Designing a minibinder against a Lichenibacterium DUF5666 protein

The target is a DUF5666 domain-containing protein from Lichenibacterium.

Target sequence: MSDTVTLSGTVADVFAHRFTLKGEGGTVLADLGPKGAERIRLAPGDVVTVTGDAKPSEIKVRTVLRAGETVEVPQGPKPHGKPHGRPGDRSEAA

Starting binder sequence: MSEELLEKARRVFRRVQYYYFRKRITRREIEGLAEEMAEYIKAAKEEGDEEAREYAEADLESYVEMIASVAGRREAERFYRLVMRRVAA

The predicted pose of the binder on its target:
């Protein structure tokens, strides 16, 4: 279970697929992922509402609402600790 | 991506984030960061997962821009060159 957050604010800096969002709670880093950055090109000054998963160092963005349009962002690379399925996957490696 | 690769990715990002909010990064810190970034990229290549490799390469671009915002383009380019040298070695 991840903590889902919704934050509103103004885009301050853009760093390729990451950006900073300045809101009432301060400035946070957010990550669109490379594919997300292709779907929506944020610029400093954009007013947005993001939803996503709060991680220790950043928000992994799921959606961006800008000017009345909501854009869904593809998730980044999946964890690959499960080669085929979670239960019993290690018994098949032998 | 494997848990080992995820940990490498997190460690590099935590250092970049720290330097970005501190608003300062020294040349020695750039060298250490480049070493860790190179290890992350090499691990992503060894994983064989195309998405992991693409994400690591995109992270490099992101971190170059973050370093540029803190230390300027010359130092960001130095970081990039150091990373690529270590990856090729």
């Amino acid at each position: 279970m991840s903590d889902t957050v919704t934050l509103s604010g103004t885009v301050a800096d853009v760093f390729a697929h990451r950006f900073t969002l300045k809101g009432e709670g301060g400035t946070v880093l957010a990550d669109l992922g490379p594919k997300g950055a292709e779907r929506i090109r944020l610029a400093p000054g954009d007013v947005v509402t993001v939803t996503g998963d709060a991680k220790p160092s950043e928000i992994k963005v799921r959606t961006v609402l800008r000017a009345g349009e909501t854009v869904e962002v593809p998730q980044g690379p999946k964890p690959h600790g499960k080669p085929h399925g979670r239960p019993g996957d290690r018994s098949e490696a032998a | 991506m494997s848990e080992e690769l995820l940990e490498k990715a997190r460690r590099v990002f935590r250092r970049v984030q720290y330097y970005y909010f501190r608003k300062r990064i020294t040349r020695r810190e750039i060298e250490g960061l480049a070493e860790e970034m190179a290890e992350y990229i090499k691990a992503a290549k060894e994983e064989g997962d195309e998405e992991a490799r693409e994400y690591a390469e995109a992270d490099l671009e992101s971190y170059v821009e973050m370093i540029a915002s803190v230390a300027g383009r010359r130092e960001a380019e130095r970081f990039y060159r150091l990373v690529m040298r270590r990856v090729a070695a």

Every structure and binding outcome described here is a computational prediction, not a measurement.

The first design makes the binder replacements F21N and Y55F, and the result is a large predicted loss. In the starting binder, F21 on helix 1 rests against the target's L29. Y55 on helix 3 lies against the target's H17, G33, P34, G76 and P77 and hydrogen bonds to its D31 and K60. Asparagine gives up a hydrophobic ring, and phenylalanine lacks tyrosine's hydroxyl. Either could matter, but the variant has no reliable placement on the target. The starting binder remains the incumbent, the best design so far.

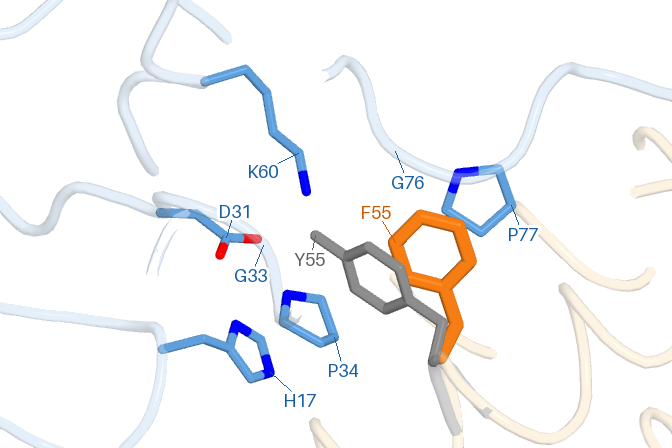
Y55F, laid onto the earlier pose near target D31, P34 and K60, with the old side chain gray, the new one orange and target residues blue. Throughout, dashed lines are the polar contacts of just the one model drawn; the description keeps to bonds found in a majority of the models.

M66F, on helix 3, brings a predicted loss. The methionine nestles against the target's F15 and L29, whereas the phenylalanine variant cannot be docked with confidence. Both residues are hydrophobic, so the likely issue is shape: a flexible chain can adapt where a rigid ring cannot. M66 stays.

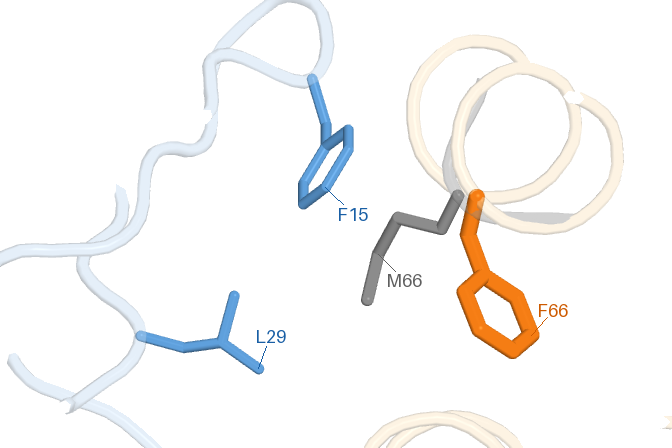
M66F, laid onto the earlier pose beside target F15 and L29.

With D49Y and Y55R together, predicted binding is essentially unchanged. Binder position 49, in a loop, makes no lasting target contact with either side chain. R55 keeps the contact with the target's P34 and forms a salt bridge to D31, but gives up the rest of tyrosine's packing and sits near the positive R18 and K60. The binder's M1 also leaves target P77. The salt bridge may offset these costs. Neither replacement is kept.

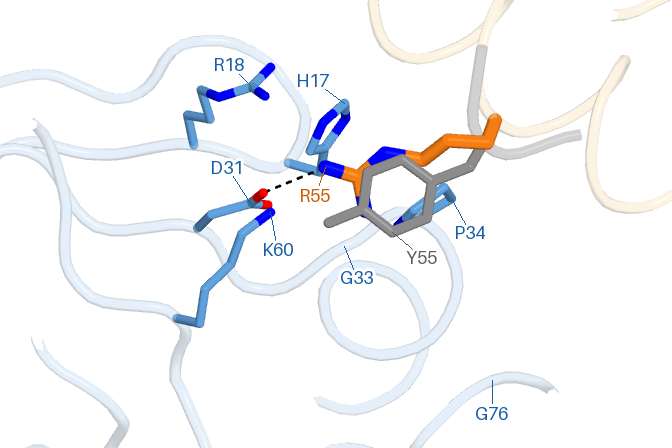
Y55R among target R18, D31, P34 and K60.

E61L, also on helix 3, makes no real difference to the prediction. Glutamate lies against the target's A16, which leucine only grazes, so the added hydrophobicity seems to find little to bury. Elsewhere, binder S62 picks up target H17 while binder M1 loses target P77. The incumbent stands.

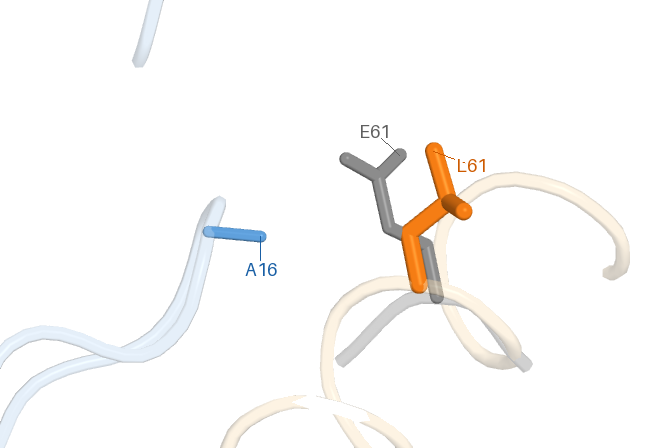
E61L next to target A16.

A predicted loss follows from S62Q. This helix 3 serine hydrogen bonds to the backbone of the target's F15 and to R18. Glutamine can form hydrogen bonds too, but it is probably too long for such a close approach, and the variant's pose is uncertain. Serine is retained.

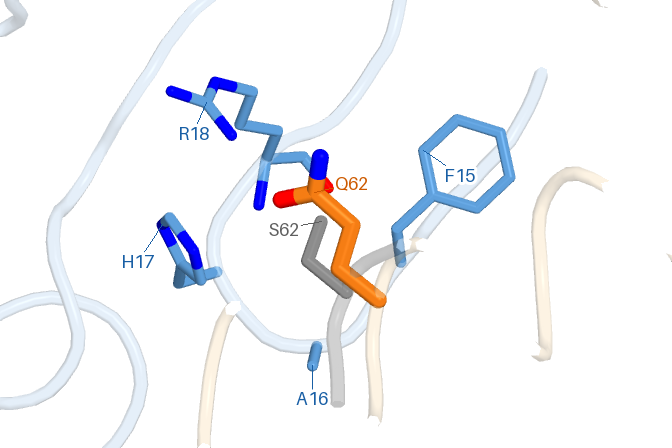
S62Q beside target F15, A16, H17 and R18.

Combining D49L with M66W gives a large predicted loss. No dependable pose emerges, so only the old contacts offer clues. The binder's D49 has no steady partner, while M66 sits on the target's F15 and L29. Given the phenylalanine result, the still bulkier tryptophan is the natural suspect, although D49L may contribute. Both are dropped.

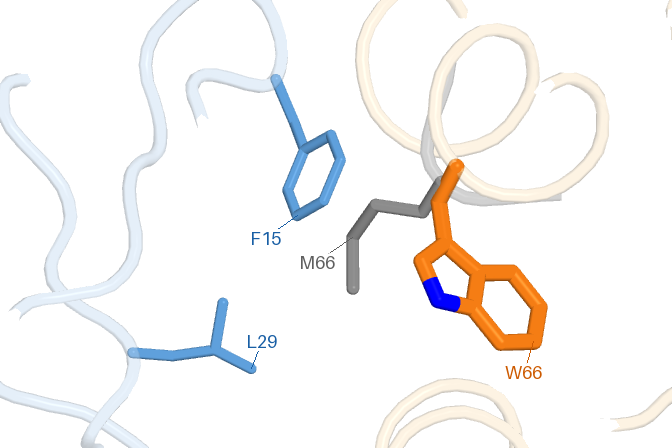
M66W, laid onto the earlier pose against target F15 and L29.

On helix 1, Q17W and Y20E together produce a large predicted loss. The binder's Q17 touches the target's L29 and S57 and hydrogen bonds to the S57 backbone. Its Y20 covers the target's F15 and T20 and hydrogen bonds to D13. Tryptophan may crowd the first site, while glutamate removes a ring and could bring negative charge close to D13. The variant has no trustworthy pose, and the two effects cannot be separated. The incumbent is unchanged.

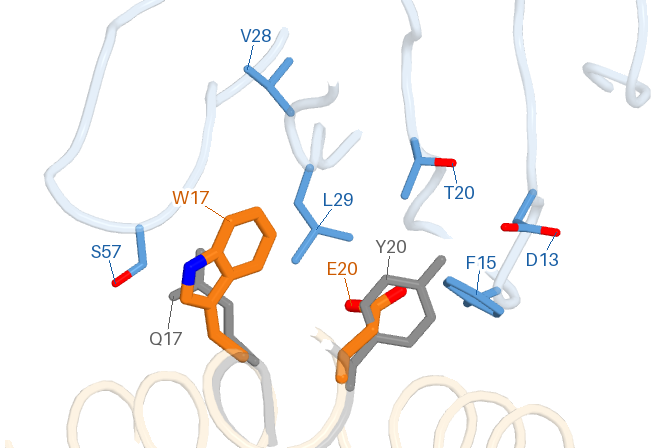
Q17W and Y20E, laid onto the earlier pose near target D13, F15, T20, L29 and S57.

R14D, on the same helix, yields a large predicted gain. The contacts do not explain it: arginine and aspartate both merely brush the target's S57, and binder Q17 actually loses its contact with L29 and its bond to the S57 backbone. One possibility is electrostatic, since the reversal makes an arginine-rich helix less positive near a target surface carrying R18, K55 and K60. This design becomes the incumbent.

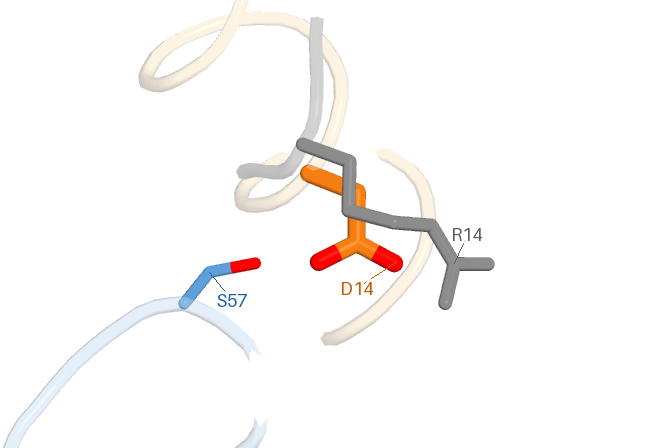
R14D near target S57.

Next comes L6Y, a predicted gain. Early in helix 1, both leucine and tyrosine lean on the target's loop residue P79. Aromatic rings often stack well against proline, so a better fit to the same partner is a plausible reason. Y6 is carried forward along with D14.

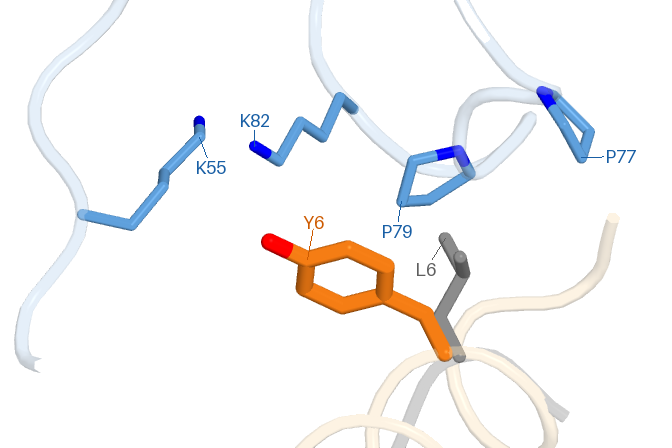
L6Y with target K55, P77, P79 and K82.

For D59Q, the outcome is a large predicted loss. This helix 3 aspartate hydrogen bonds to the target's H17 and forms a salt bridge with R18, despite lying near the negative D31. Glutamine hydrogen bonds to both H17 and R18 but cannot pair charges. The binder's nearby Y55 also loses its bond to D31 and its packing against H17 and G33. The short, charged side chain apparently both holds R18 and helps seat the tyrosine, so D59 stays.

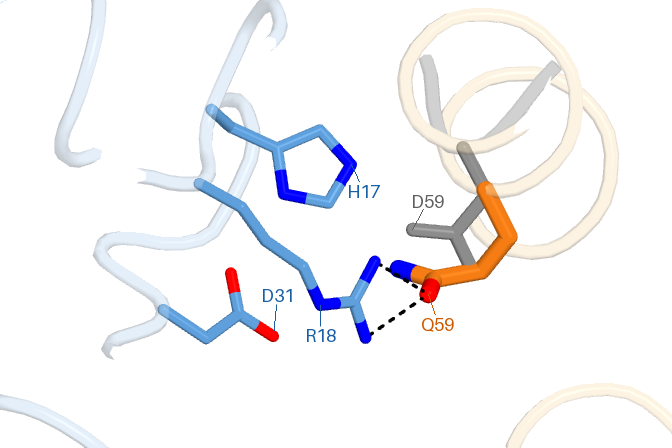
D59Q among target H17, R18 and D31.

D14N paired with F21L comes out as a predicted loss. The binder's N14 gains a hydrogen bond to the target's S57 but removes a negative charge. F21 rests on the target's T27 and L29, whereas leucine makes no stable contact. Further off, the binder's M1 loses its backbone hydrogen bonds to target K78 and H80, although a few other contacts appear. The cost could come from either replacement, and neither is adopted.

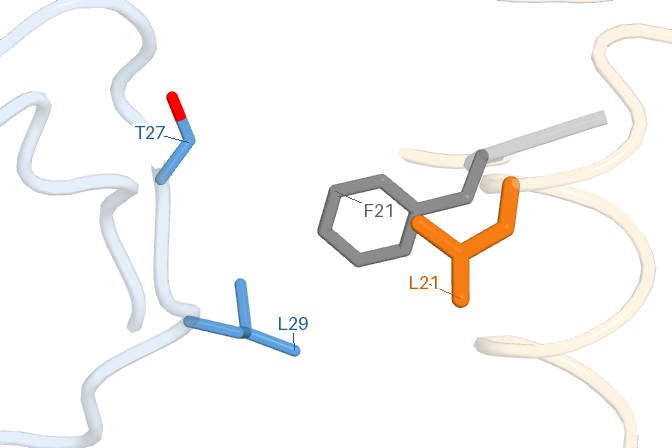
F21L beside target T27 and L29.

Y55Q on its own leads to a large predicted loss. Glutamine keeps only the contact with the target's P34, giving up the bond to D31 and the packing against H17, G33, G76 and P77. The binder's M1 also loosens its hold on target P77 and K78. Arginine sheds much of the same packing yet still engages D31, which suggests that reaching this aspartate is an important part of the job. Y55 remains.

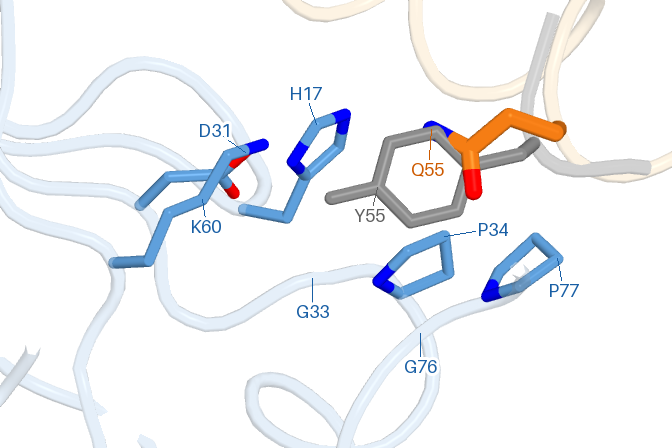
Y55Q near target H17, D31, P34 and P77.

Making F13I and Q17A together on helix 1 delivers a predicted gain. Isoleucine keeps phenylalanine's contacts with the target's R18 and E58 but lets go of L29 and S57. Alanine only skims L29 and S57, where glutamine rested on S57. Meanwhile binder F21 reaches target V28, Y55 regains its bond to K60, and S62 meets H17. Smaller side chains may let the helices settle more snugly, though neither replacement can be credited alone. Both join the incumbent.

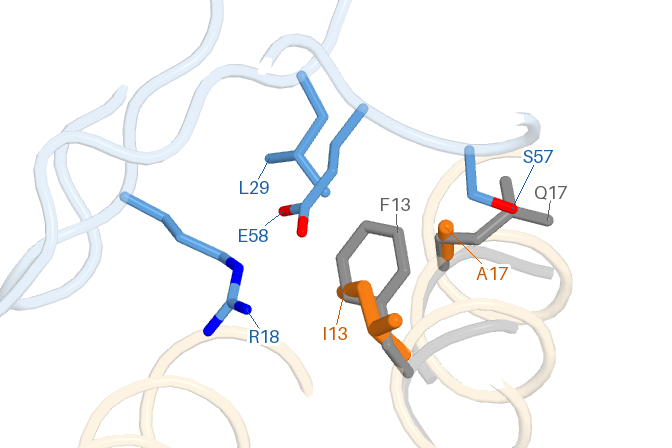
F13I and Q17A facing target R18, L29, S57 and E58.

Y20F leaves predicted binding about level. Phenylalanine still covers the target's F15 and T20 but cannot hydrogen bond to D13, and binder S62 slips off target H17. The ring therefore seems to matter more than the hydroxyl. The incumbent keeps Y20.

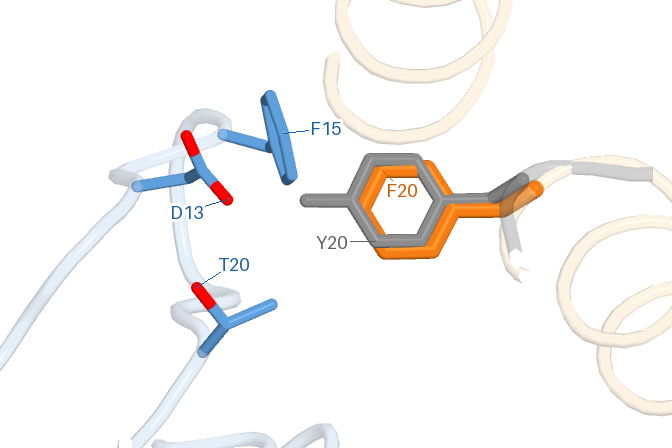
Y20F with target D13, F15 and T20.

Little changes in the prediction with F21M. The ring spans the target's T27, V28 and L29, while methionine only lightly touches T27 and L29. Binder A52 gains a contact with target P77, which may compensate, or the ring's packing may simply not be essential. F21 is kept.

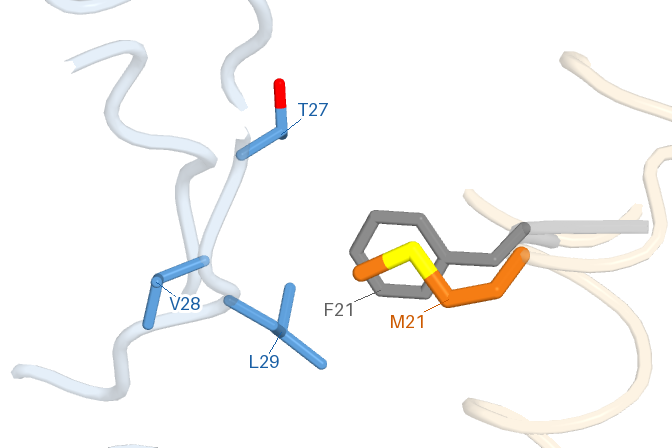
F21M over target T27, V28 and L29.

E51K, on helix 3, is neither a predicted gain nor a predicted loss. Glutamate lies against the target's P77, and lysine hardly reaches it. Neither forms a salt bridge with the target, which may be why reversing the charge matters so little. It is not adopted.

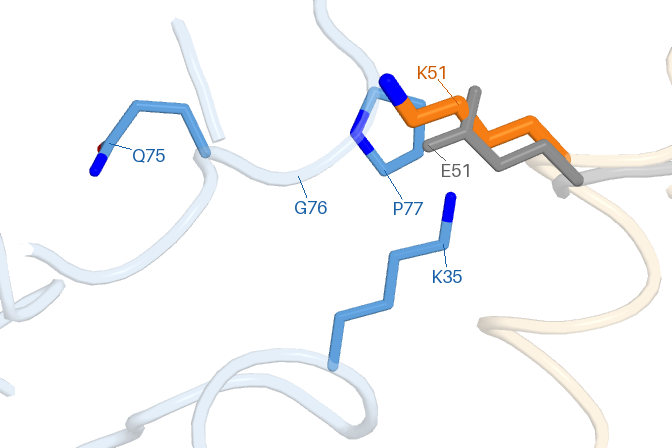
E51K near target K35, Q75, G76 and P77.

The best design overall carries L6Y, F13I, R14D and Q17A, all on helix 1. It is a large predicted gain over the start and has a confidently modelled interface.

Final binder sequence: MSEELYEKARRVIDRVAYYYFRKRITRREIEGLAEEMAEYIKAAKEEGDEEAREYAEADLESYVEMIASVAGRREAERFYRLVMRRVAA

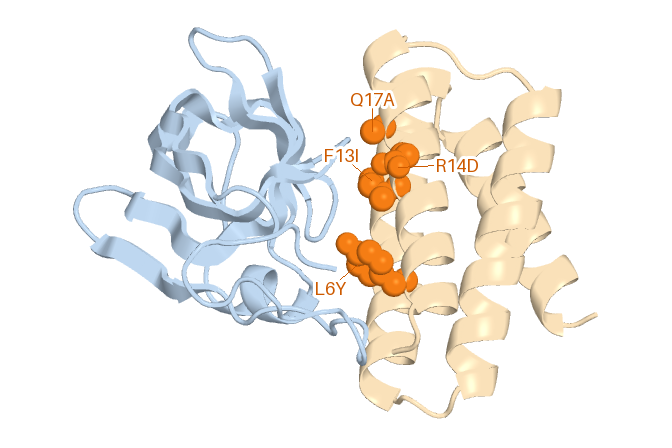
The final complex, with the target pale blue, the binder pale orange and side chains that differ from the start as orange spheres.

The predictions favor a binder anchored through helix 3. Position 55 does well as a tyrosine that bonds to the target's D31 and K60 and packs against its loops. Position 59 calls for aspartate opposite target H17 and R18, position 62 for a small polar residue by the backbone of target F15, and position 66 for a flexible hydrophobic chain over target F15 and L29.

On helix 1, they favor tyrosine at 6 against target P79, the smaller pair I13 and A17, and aspartate at 14, which hydrogen bonds to target S57 in the final model. An aromatic ring suits position 20, and phenylalanine or methionine suits 21. Binder M1 adds backbone bonds to target K78 and H80, while positions 51 and 61 tolerate the replacements tried.

The choices predicted to weaken binding are arginine at 14, glutamine at 55, 59 or 62, and an aromatic ring at 66. Tryptophan at 17 with glutamate at 20 is also best avoided, as are the pairs F21N with Y55F and D14N with F21L.